Interviewer: The target is a bacterial zeta toxin domain-containing protein, with this sequence: MDKKIIIIAGPNGAGKTSFARSFLPKEAQCLRFINADLIAAGLSPFAPEVAAIKAGRVMLEEIAACVRREESFAFETTLSGQGYLMHIQQWRAQGYLVSLYFLALPNVEAAIARVAERVRQGGHNIPEPVIRRRFIAGLRNFEQHYKAEVDAWAKYDNTGDTPVLLEWGENL

The starting minibinder is: QEKFTFINFVEAIHRLRKIVKREAGSRRARRIARAIKRFIKEYRRLKKAGDMAGLQRLYNEALAVLAQ

Folding the sequences together gives this model.
């Protein structure tokens, strides 16, 4: 059985969770999706920010458990850190196919506006400086580091209602 | 029939490489290893040319080798 890891990446507000819900069951046939924000909300429903560090650790523990069981899974991230680079190398060495889907927005102001709209609809707020920092770092890390480490990657423009494929590549 | 996508093609190559490792030293493994080199070379040429019909045919060839 071919085991795979699917990384759904992009800035806050890019629509990663919505993309995952439509994509993973249908196109990737992967039902295990690990989301640190949902973990934080489950641990601390009234103040999720208090549980953010623990939710990140729980997410990494779940990922490690899936890898020990040789199961396929997906997770989402902004890629604002470089911590997954070593993990990707290890996962590929263990026989996983690692795919990366990066959802882009045209600029950081679009990400800020999308988070603000999500908050108006009852979603969780993210401070603008955090959105800006993650937008810049995540895009830079995707372009300069993560593309070279995964087996295959795709970059989508997710400005509109339907993702538009901009570019794709592979490391065969 | 499965449609070509770049990820589906990469997955097919990954599966072929697993067969080569599992059956290392066999005539089949050597044959598949040569096919992988050709598939990757042709993929790069066809991708550069934007030849989607050629990419679909190449993917079908890779699937046929997997089915052997």
């Amino acid at each position: 059985m071919d085991k795979k890891i699917i990384i759904i990446a992009g800035p806050n507000g890019a629509g990663k969770t919505s993309f995952a819900r439509s994509f993973l069951p249908k196109e990737a046939q992967c039902l295990r999706f690990i989301n640190a924000d949902l973990i934080a909300a489950g641990l601390s429903p009234f103040a999720p920010e208090v549980a953010a560090i623990k939710a990140g650790r729980v997410m990494l523990e779940e990922i490690a458990a899936c890898v020990r069981r040789e199961e396929s899974f997906a997770f989402e991230t902004t890629l604002s850190g470089q911590g997954y680079l070593m993990h990707i190398q290890q996962w590929r060495a263990q026989g996983y196919l690692v795919s990366l889907y990066f959802l882009a927005l045209p600029n950081v102001e679009a990400a800020i506006a999308r988070v603000a709209e999500r908050v108006r609809q009852g979603g969780h707020n993210i401070p603008e400086p955090v959105i800006r920092r993650r937008f810049i770092a995540g895009l830079r890390n995707f372009e300069q580091h993560y593309k070279a480490e995964v087996d295959a990657w795709a970059k989508y423009d997710n400005t509109g209602d339907t993702p538009v494929l901009l570019e794709w590549g592979e490391n065969l | 029939q499965e449609k070509f996508t770049f990820i589906n093609f990469v997955e097919a190559i990954h599966r072929l490489r697993k067969i080569v490792k599992r059956e290392a030293g066999s005539r089949r493994a050597r044959r598949i290893a040569r096919a992988i080199k050709r598939f990757i070379k042709e993929y790069r040429r066809l991708k550069k040319a934007g030849d989607m019909a050629g990419l679909q045919r190449l993917y079908n060839e890779a699937l046929a080798v997997l089915a052997q």

Designer: All structures and binding effects here are computed, not measured.

Interviewer: The binder's R17, in helix 1, only grazes the target's L172. What does R17W do?

Designer: It is predicted to diminish binding greatly, leaving no reliable bound structure. That marginal contact doesn't explain so large a loss.

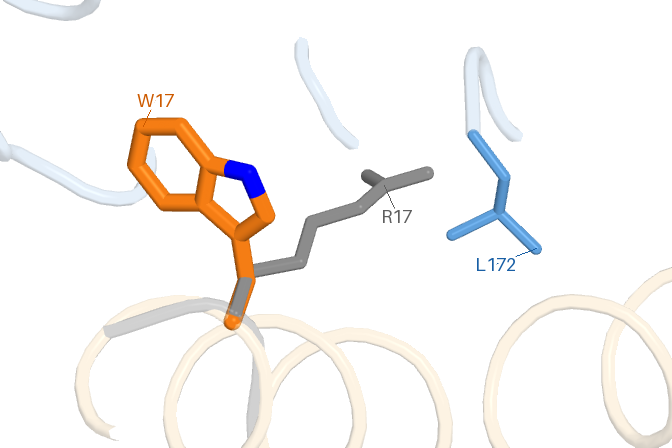
R17W overlaid on the starting pose near target L172, with the old side chain gray, the new orange and target residues blue. Each close-up shows one of several predicted models, with close polar atoms joined by dashes; only those that persist from model to model count as bonds in the text.

Interviewer: What about I7V, E11D and H14R together? On the target, these positions meet Y101, L97 and the like-charged D2, and L97 and the G95 backbone, respectively.

Designer: The calculation favors this mutant, which becomes the template for further mutations. R14 forms a salt bridge with target D2 and hydrogen bonds to the G95 and Y96 backbones. V7 makes only light contacts, while D11 adds target M1 and stays near D2. Arginine's reach and charge may help, but the mutations aren't separated here.

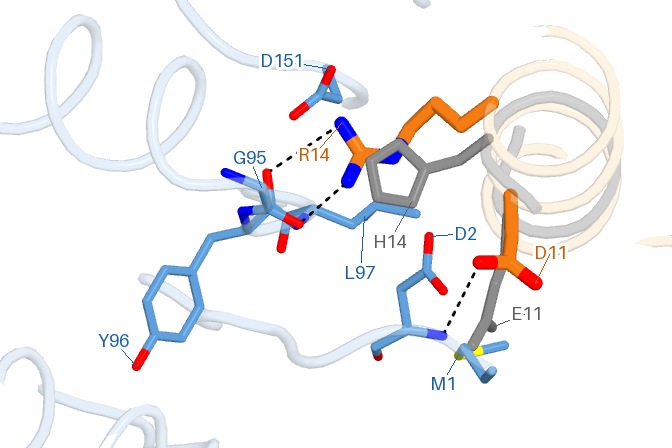
H14R and E11D beside target M1, D2, G95, Y96 and L97.

Interviewer: And F4L, F9G and R17A? The binder's loop residue F4 has no lasting contact, while F9 and R17 brush target L172.

Designer: The modelled interaction gets much weaker, with no dependable placement. Glycine may destabilize helix 1, though any of the three could contribute.

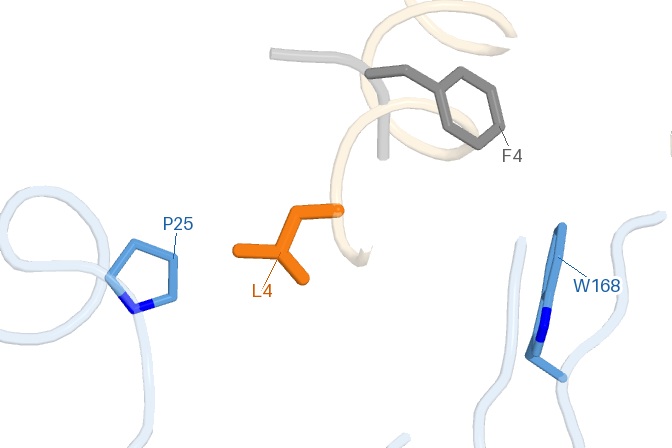
F4L overlaid on the template's pose near target P25 and W168.

Interviewer: V7 lightly touches the target's L97, S99, Y101 and A152. How does V7F fare?

Designer: It is strongly disfavored by the calculation. The ring rests against target S99, but is probably too bulky to sit well between helix and strands.

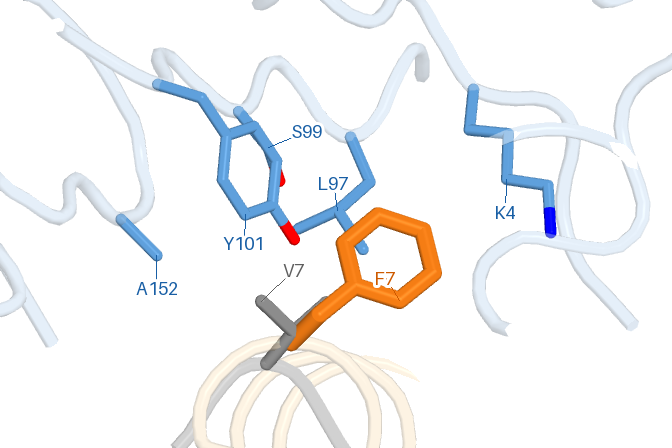
V7F among target L97, S99, Y101 and A152.

Interviewer: What of A29G, at a helix 2 position with no persistent target contact?

Designer: It is predicted to boost binding and joins the template. Glycine makes no lasting contact either, so the interface doesn't explain the gain.

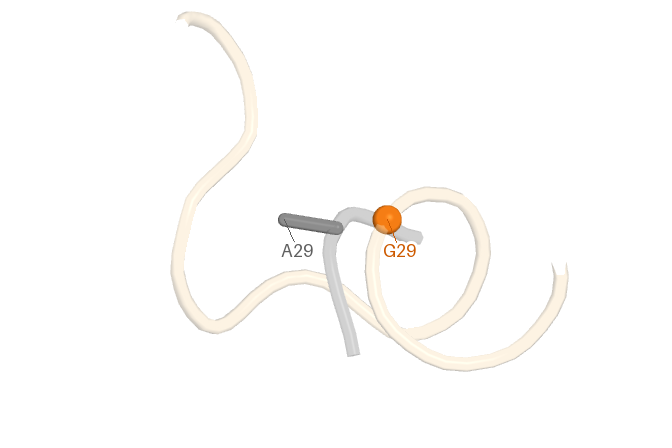
A29G, with no target residue close enough to show.

Interviewer: With G29 in place, what happens when V7F replaces that lightly touching valine?

Designer: Predicted binding again falls sharply. F7 contacts target K4, A28, L97 and S99, but R14 loses its salt bridge to target D2, and binder Y43 its hydrogen bond to target W168. The ring may push the binder out of position.

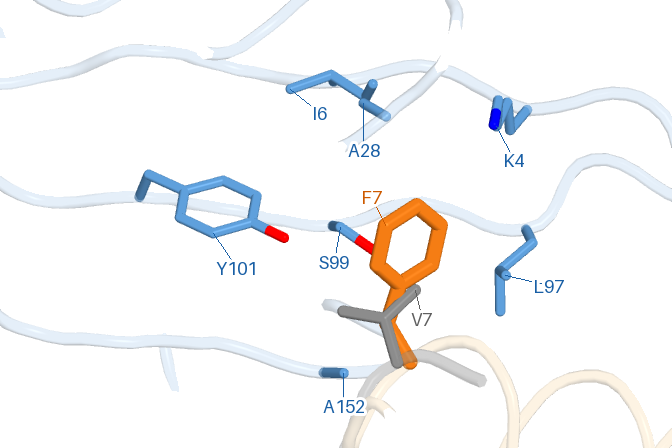
V7F near target K4, A28, L97 and S99.

Interviewer: The binder's R15 just reaches target D2. And R15K?

Designer: The modelled interaction gets weaker. K15 pairs with D2, while R14 loses its salt bridges to target D2 and D151. The lysine may compete with its neighbor, so a new salt bridge needn't be a net gain.

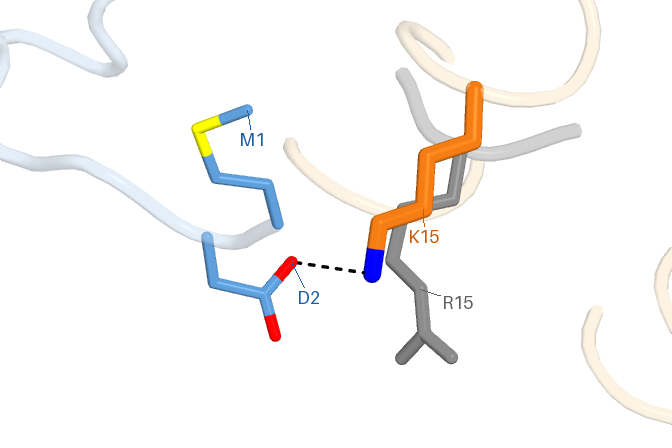
R15K beside target M1 and D2.

Interviewer: V10 sits against the target's E170 and L172. What does V10A do?

Designer: It is predicted to diminish binding greatly. Alanine only skims target D151, A152 and L172, and the binder's R14 and K18 lose salt bridges to target D151 and D2, respectively. Valine's nonpolar bulk probably helps seat the helix.

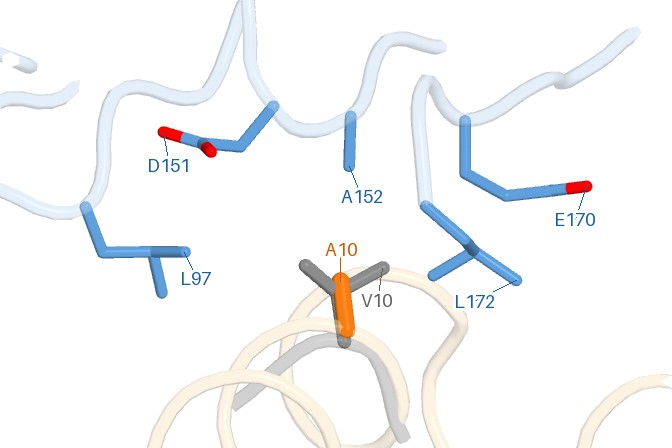
V10A among target D151, A152, E170 and L172.

Interviewer: How about reverting with R14H? The arginine pairs with target D2 and D151, bonds to the G95 and Y96 backbones and lies against L97.

Designer: The calculation strongly disfavors it and gives no trustworthy complex. This isolates position 14: histidine, shorter and mostly neutral, presumably cannot maintain that network.

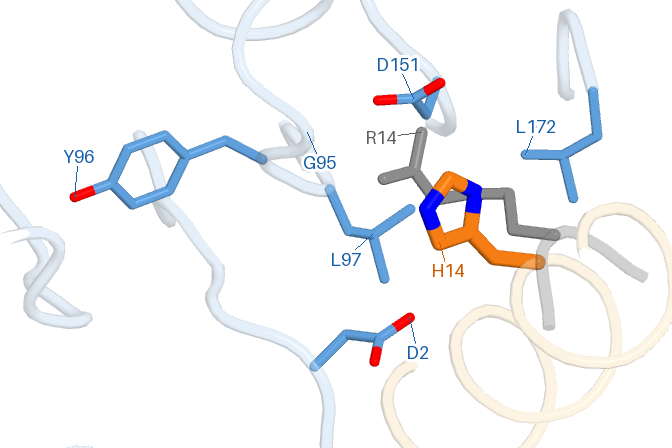
R14H near target D2, G95, Y96, L97 and D151.

Interviewer: Consider F6W, V10D and Y43H. F6 covers target A152, W153, A154 and W168. V10 and Y43 contact target E170 and L172, and the tyrosine hydrogen-bonds to W168 and E170.

Designer: The modelled interaction gets far weaker, and the binder's placement becomes uncertain. Aspartate near the target's acidic D151 and E170 is a plausible cause, though not an isolated one.

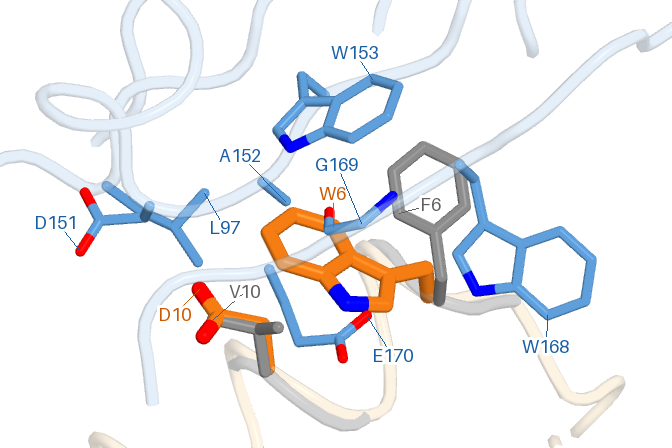
F6W and V10D overlaid on the template's pose near target D151, A152, W168 and E170.

Interviewer: And D11K, R15Y and R17W? D11 touches target M1 and L97 near D2, while the arginines graze target D2 and L172.

Designer: This mutant is heavily disfavored by the calculation, with no reliable bound arrangement. R17W was already costly alone, so this says little about the other two.

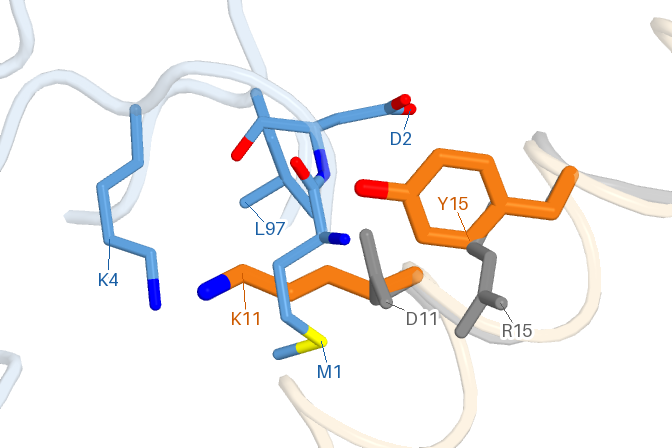
D11K and R15Y overlaid on the template's pose near target M1, D2, K4 and L97.

Interviewer: What about D11E, R17N and Y43K? These alter the contacts with target M1 and L97, the light touch on L172, and tyrosine's bonds to W168 and E170.

Designer: Together they are predicted to diminish binding. E11 gains a salt bridge to target K4, and N17 has no steady partner. K43 pairs with target E170 while binder K47 loses that pairing, suggesting the lysines compete.

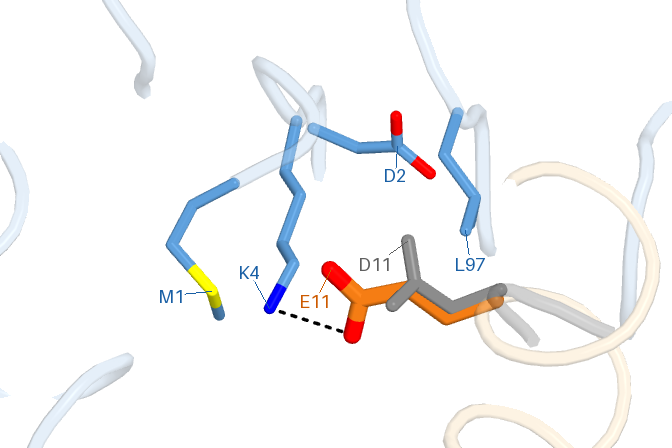
D11E beside target M1, D2, K4 and L97.

Interviewer: How does the flexible side chain of V7M do where valine skims the target's strands?

Designer: The modelled interaction gets much weaker. Methionine presses on target S99 and A152, and R14 loses its salt bridge to target D2. As with phenylalanine, extra size seems to disturb nearby contacts.

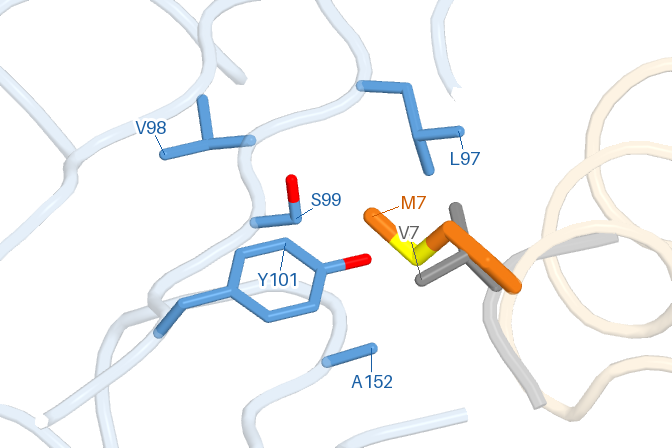
V7M among target L97, S99, Y101 and A152.

Interviewer: Take F6Q, R14H and R15K. F6 covers the target patch around W168, R14 bridges target D2 and D151, and R15 brushes D2.

Designer: The calculation strongly disfavors them. On the target, Q6 keeps only W168 and H14 only L97. K15 pairs with target D2, but binder K18 loses that pairing and Y43 its bond to W168. R14H and R15K each hurt alone, so glutamine's share is unclear.

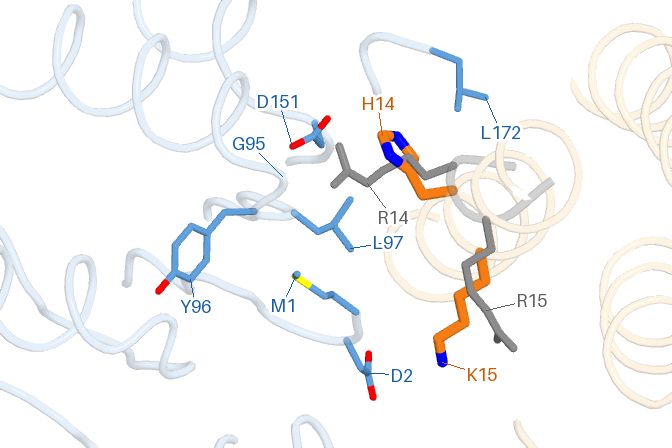
R14H and R15K near target D2, G95, L97 and D151.

Interviewer: In helix 2, K47 lies on target W168, bonds to its backbone and pairs with E170. What does K47Y do?

Designer: It is predicted to diminish binding greatly, and no convincing complex emerges. Tyrosine lacks the positive charge that probably holds this helix by E170.

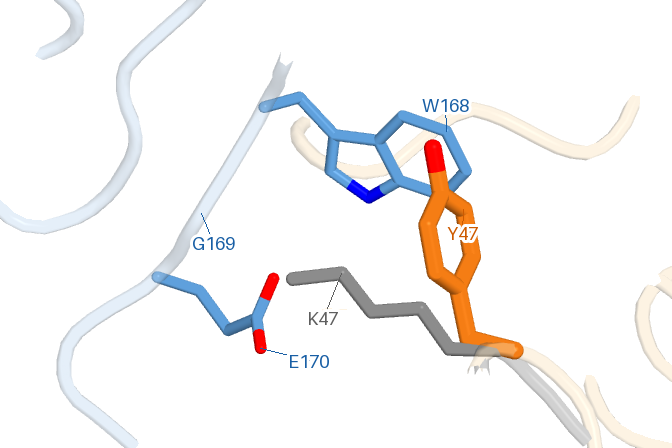
K47Y overlaid on the template's pose near target W168, G169 and E170.

Interviewer: And V7L, Y43H and K47R, changing the light strand contact and both helix 2 partners of target W168 and E170?

Designer: The modelled interaction weakens sharply. L7 meets target A28 and L97. H43 and R47 both contact target W168, with arginine keeping the backbone bond, but neither engages E170. That loss, or crowding at position 7, could be responsible.

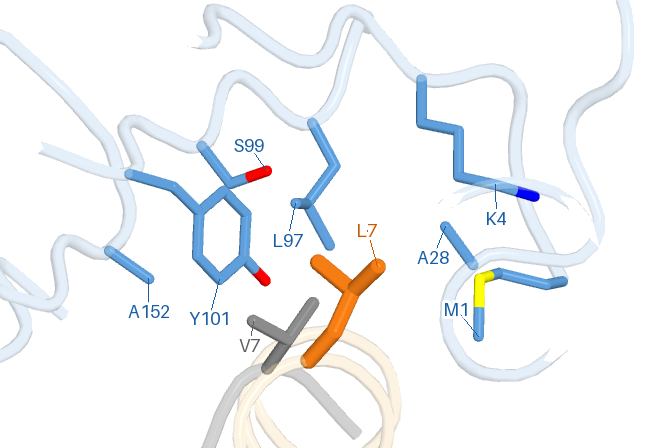
V7L near target A28, L97, S99 and Y101.

Interviewer: What of V10E, R14K and I40V? The binder's V10 and I40 both lean on target L172, and R14 spans target D2 and D151.

Designer: They are strongly disfavored by the calculation, which cannot place the binder reliably. Position 10 again brings a negative charge to acidic surroundings, though losing arginine's hydrogen bonds or isoleucine's bulk may also matter.

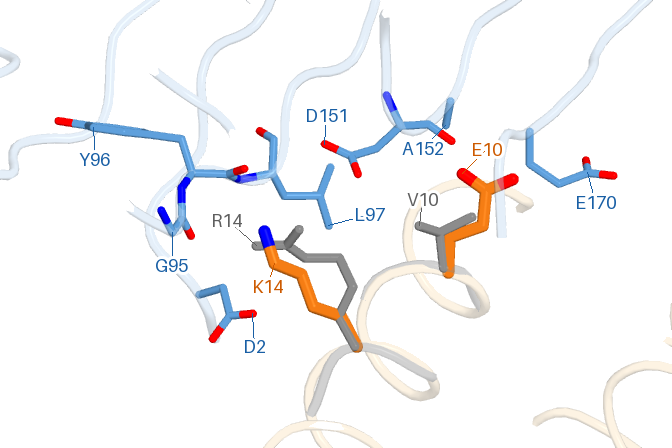
R14K and V10E overlaid on the template's pose near target D2, G95, D151 and E170.

Interviewer: How does R14M alone fare, replacing the arginine that holds those acids and the target's G95 and Y96 backbones?

Designer: Predicted binding drops steeply, with no well-defined complex. Methionine is long but uncharged and cannot donate side-chain hydrogen bonds, so length alone appears insufficient.

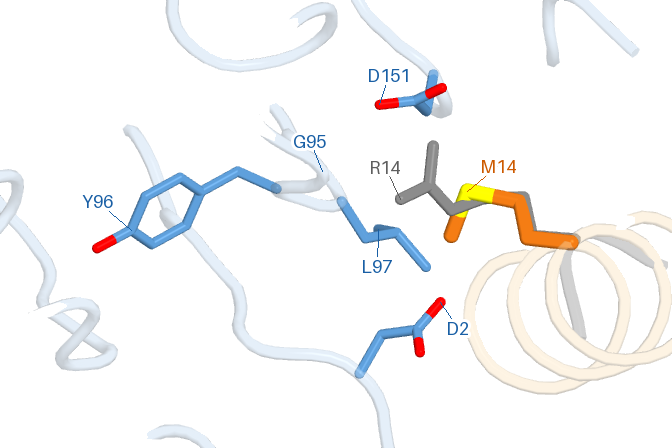
R14M overlaid on the template's pose near target D2, G95, Y96, L97 and D151.

Interviewer: And F6V, replacing the ring that lies on target A152, W153, A154 and W168?

Designer: The modelled interaction gets stronger, and this mutant becomes the template. V6 keeps target A152 and W168, while the binder's V7, V10 and L55 gain packing against target S99, A152 and W168, respectively. A smaller nonpolar side chain may let its neighbors settle closer.

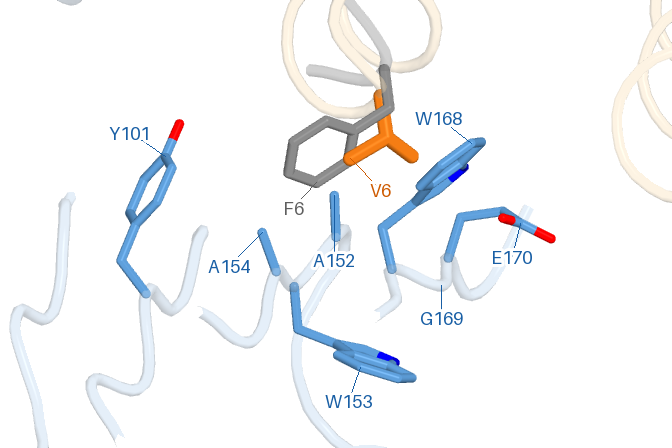
F6V among target A152, W153, A154 and W168.

Interviewer: Which design ranks highest overall?

Designer: The one carrying F6V, I7V, E11D, H14R and A29G, predicted to bind far better than the start: QEKFTVVNFVDAIRRLRKIVKREAGSRRGRRIARAIKRFIKEYRRLKKAGDMAGLQRLYNEALAVLAQ

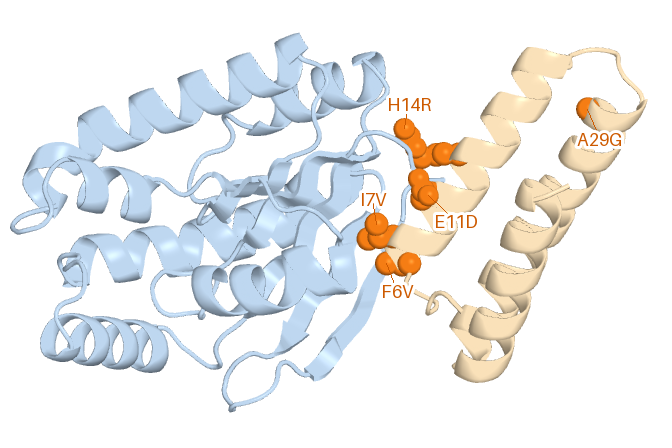
The final complex, with the target pale blue, the binder pale orange and side chains that differ from the start as orange spheres.

Interviewer: So what does this target want from a binder?

Designer: The predictions favor compact nonpolar side chains where helix 1 meets the target's strands: valine at binder positions 6, 7 and 10. They favor arginine at 14, reaching target D151 and the G95 backbone, with binder K18 pairing with target D2. On helix 2, they favor keeping Y43 and K47 to engage target W168 and E170. Around this core, the binder's I13 and I40 cover target L172, and its M52 and L55 cover target W168.

They disfavor phenylalanine or methionine at 7, alanine at 10, and giving up the positive charge at 14 or 47. Acids at 10 also look unfavorable, though they appear only in combinations, and so do new salt bridges that displace a neighbor's.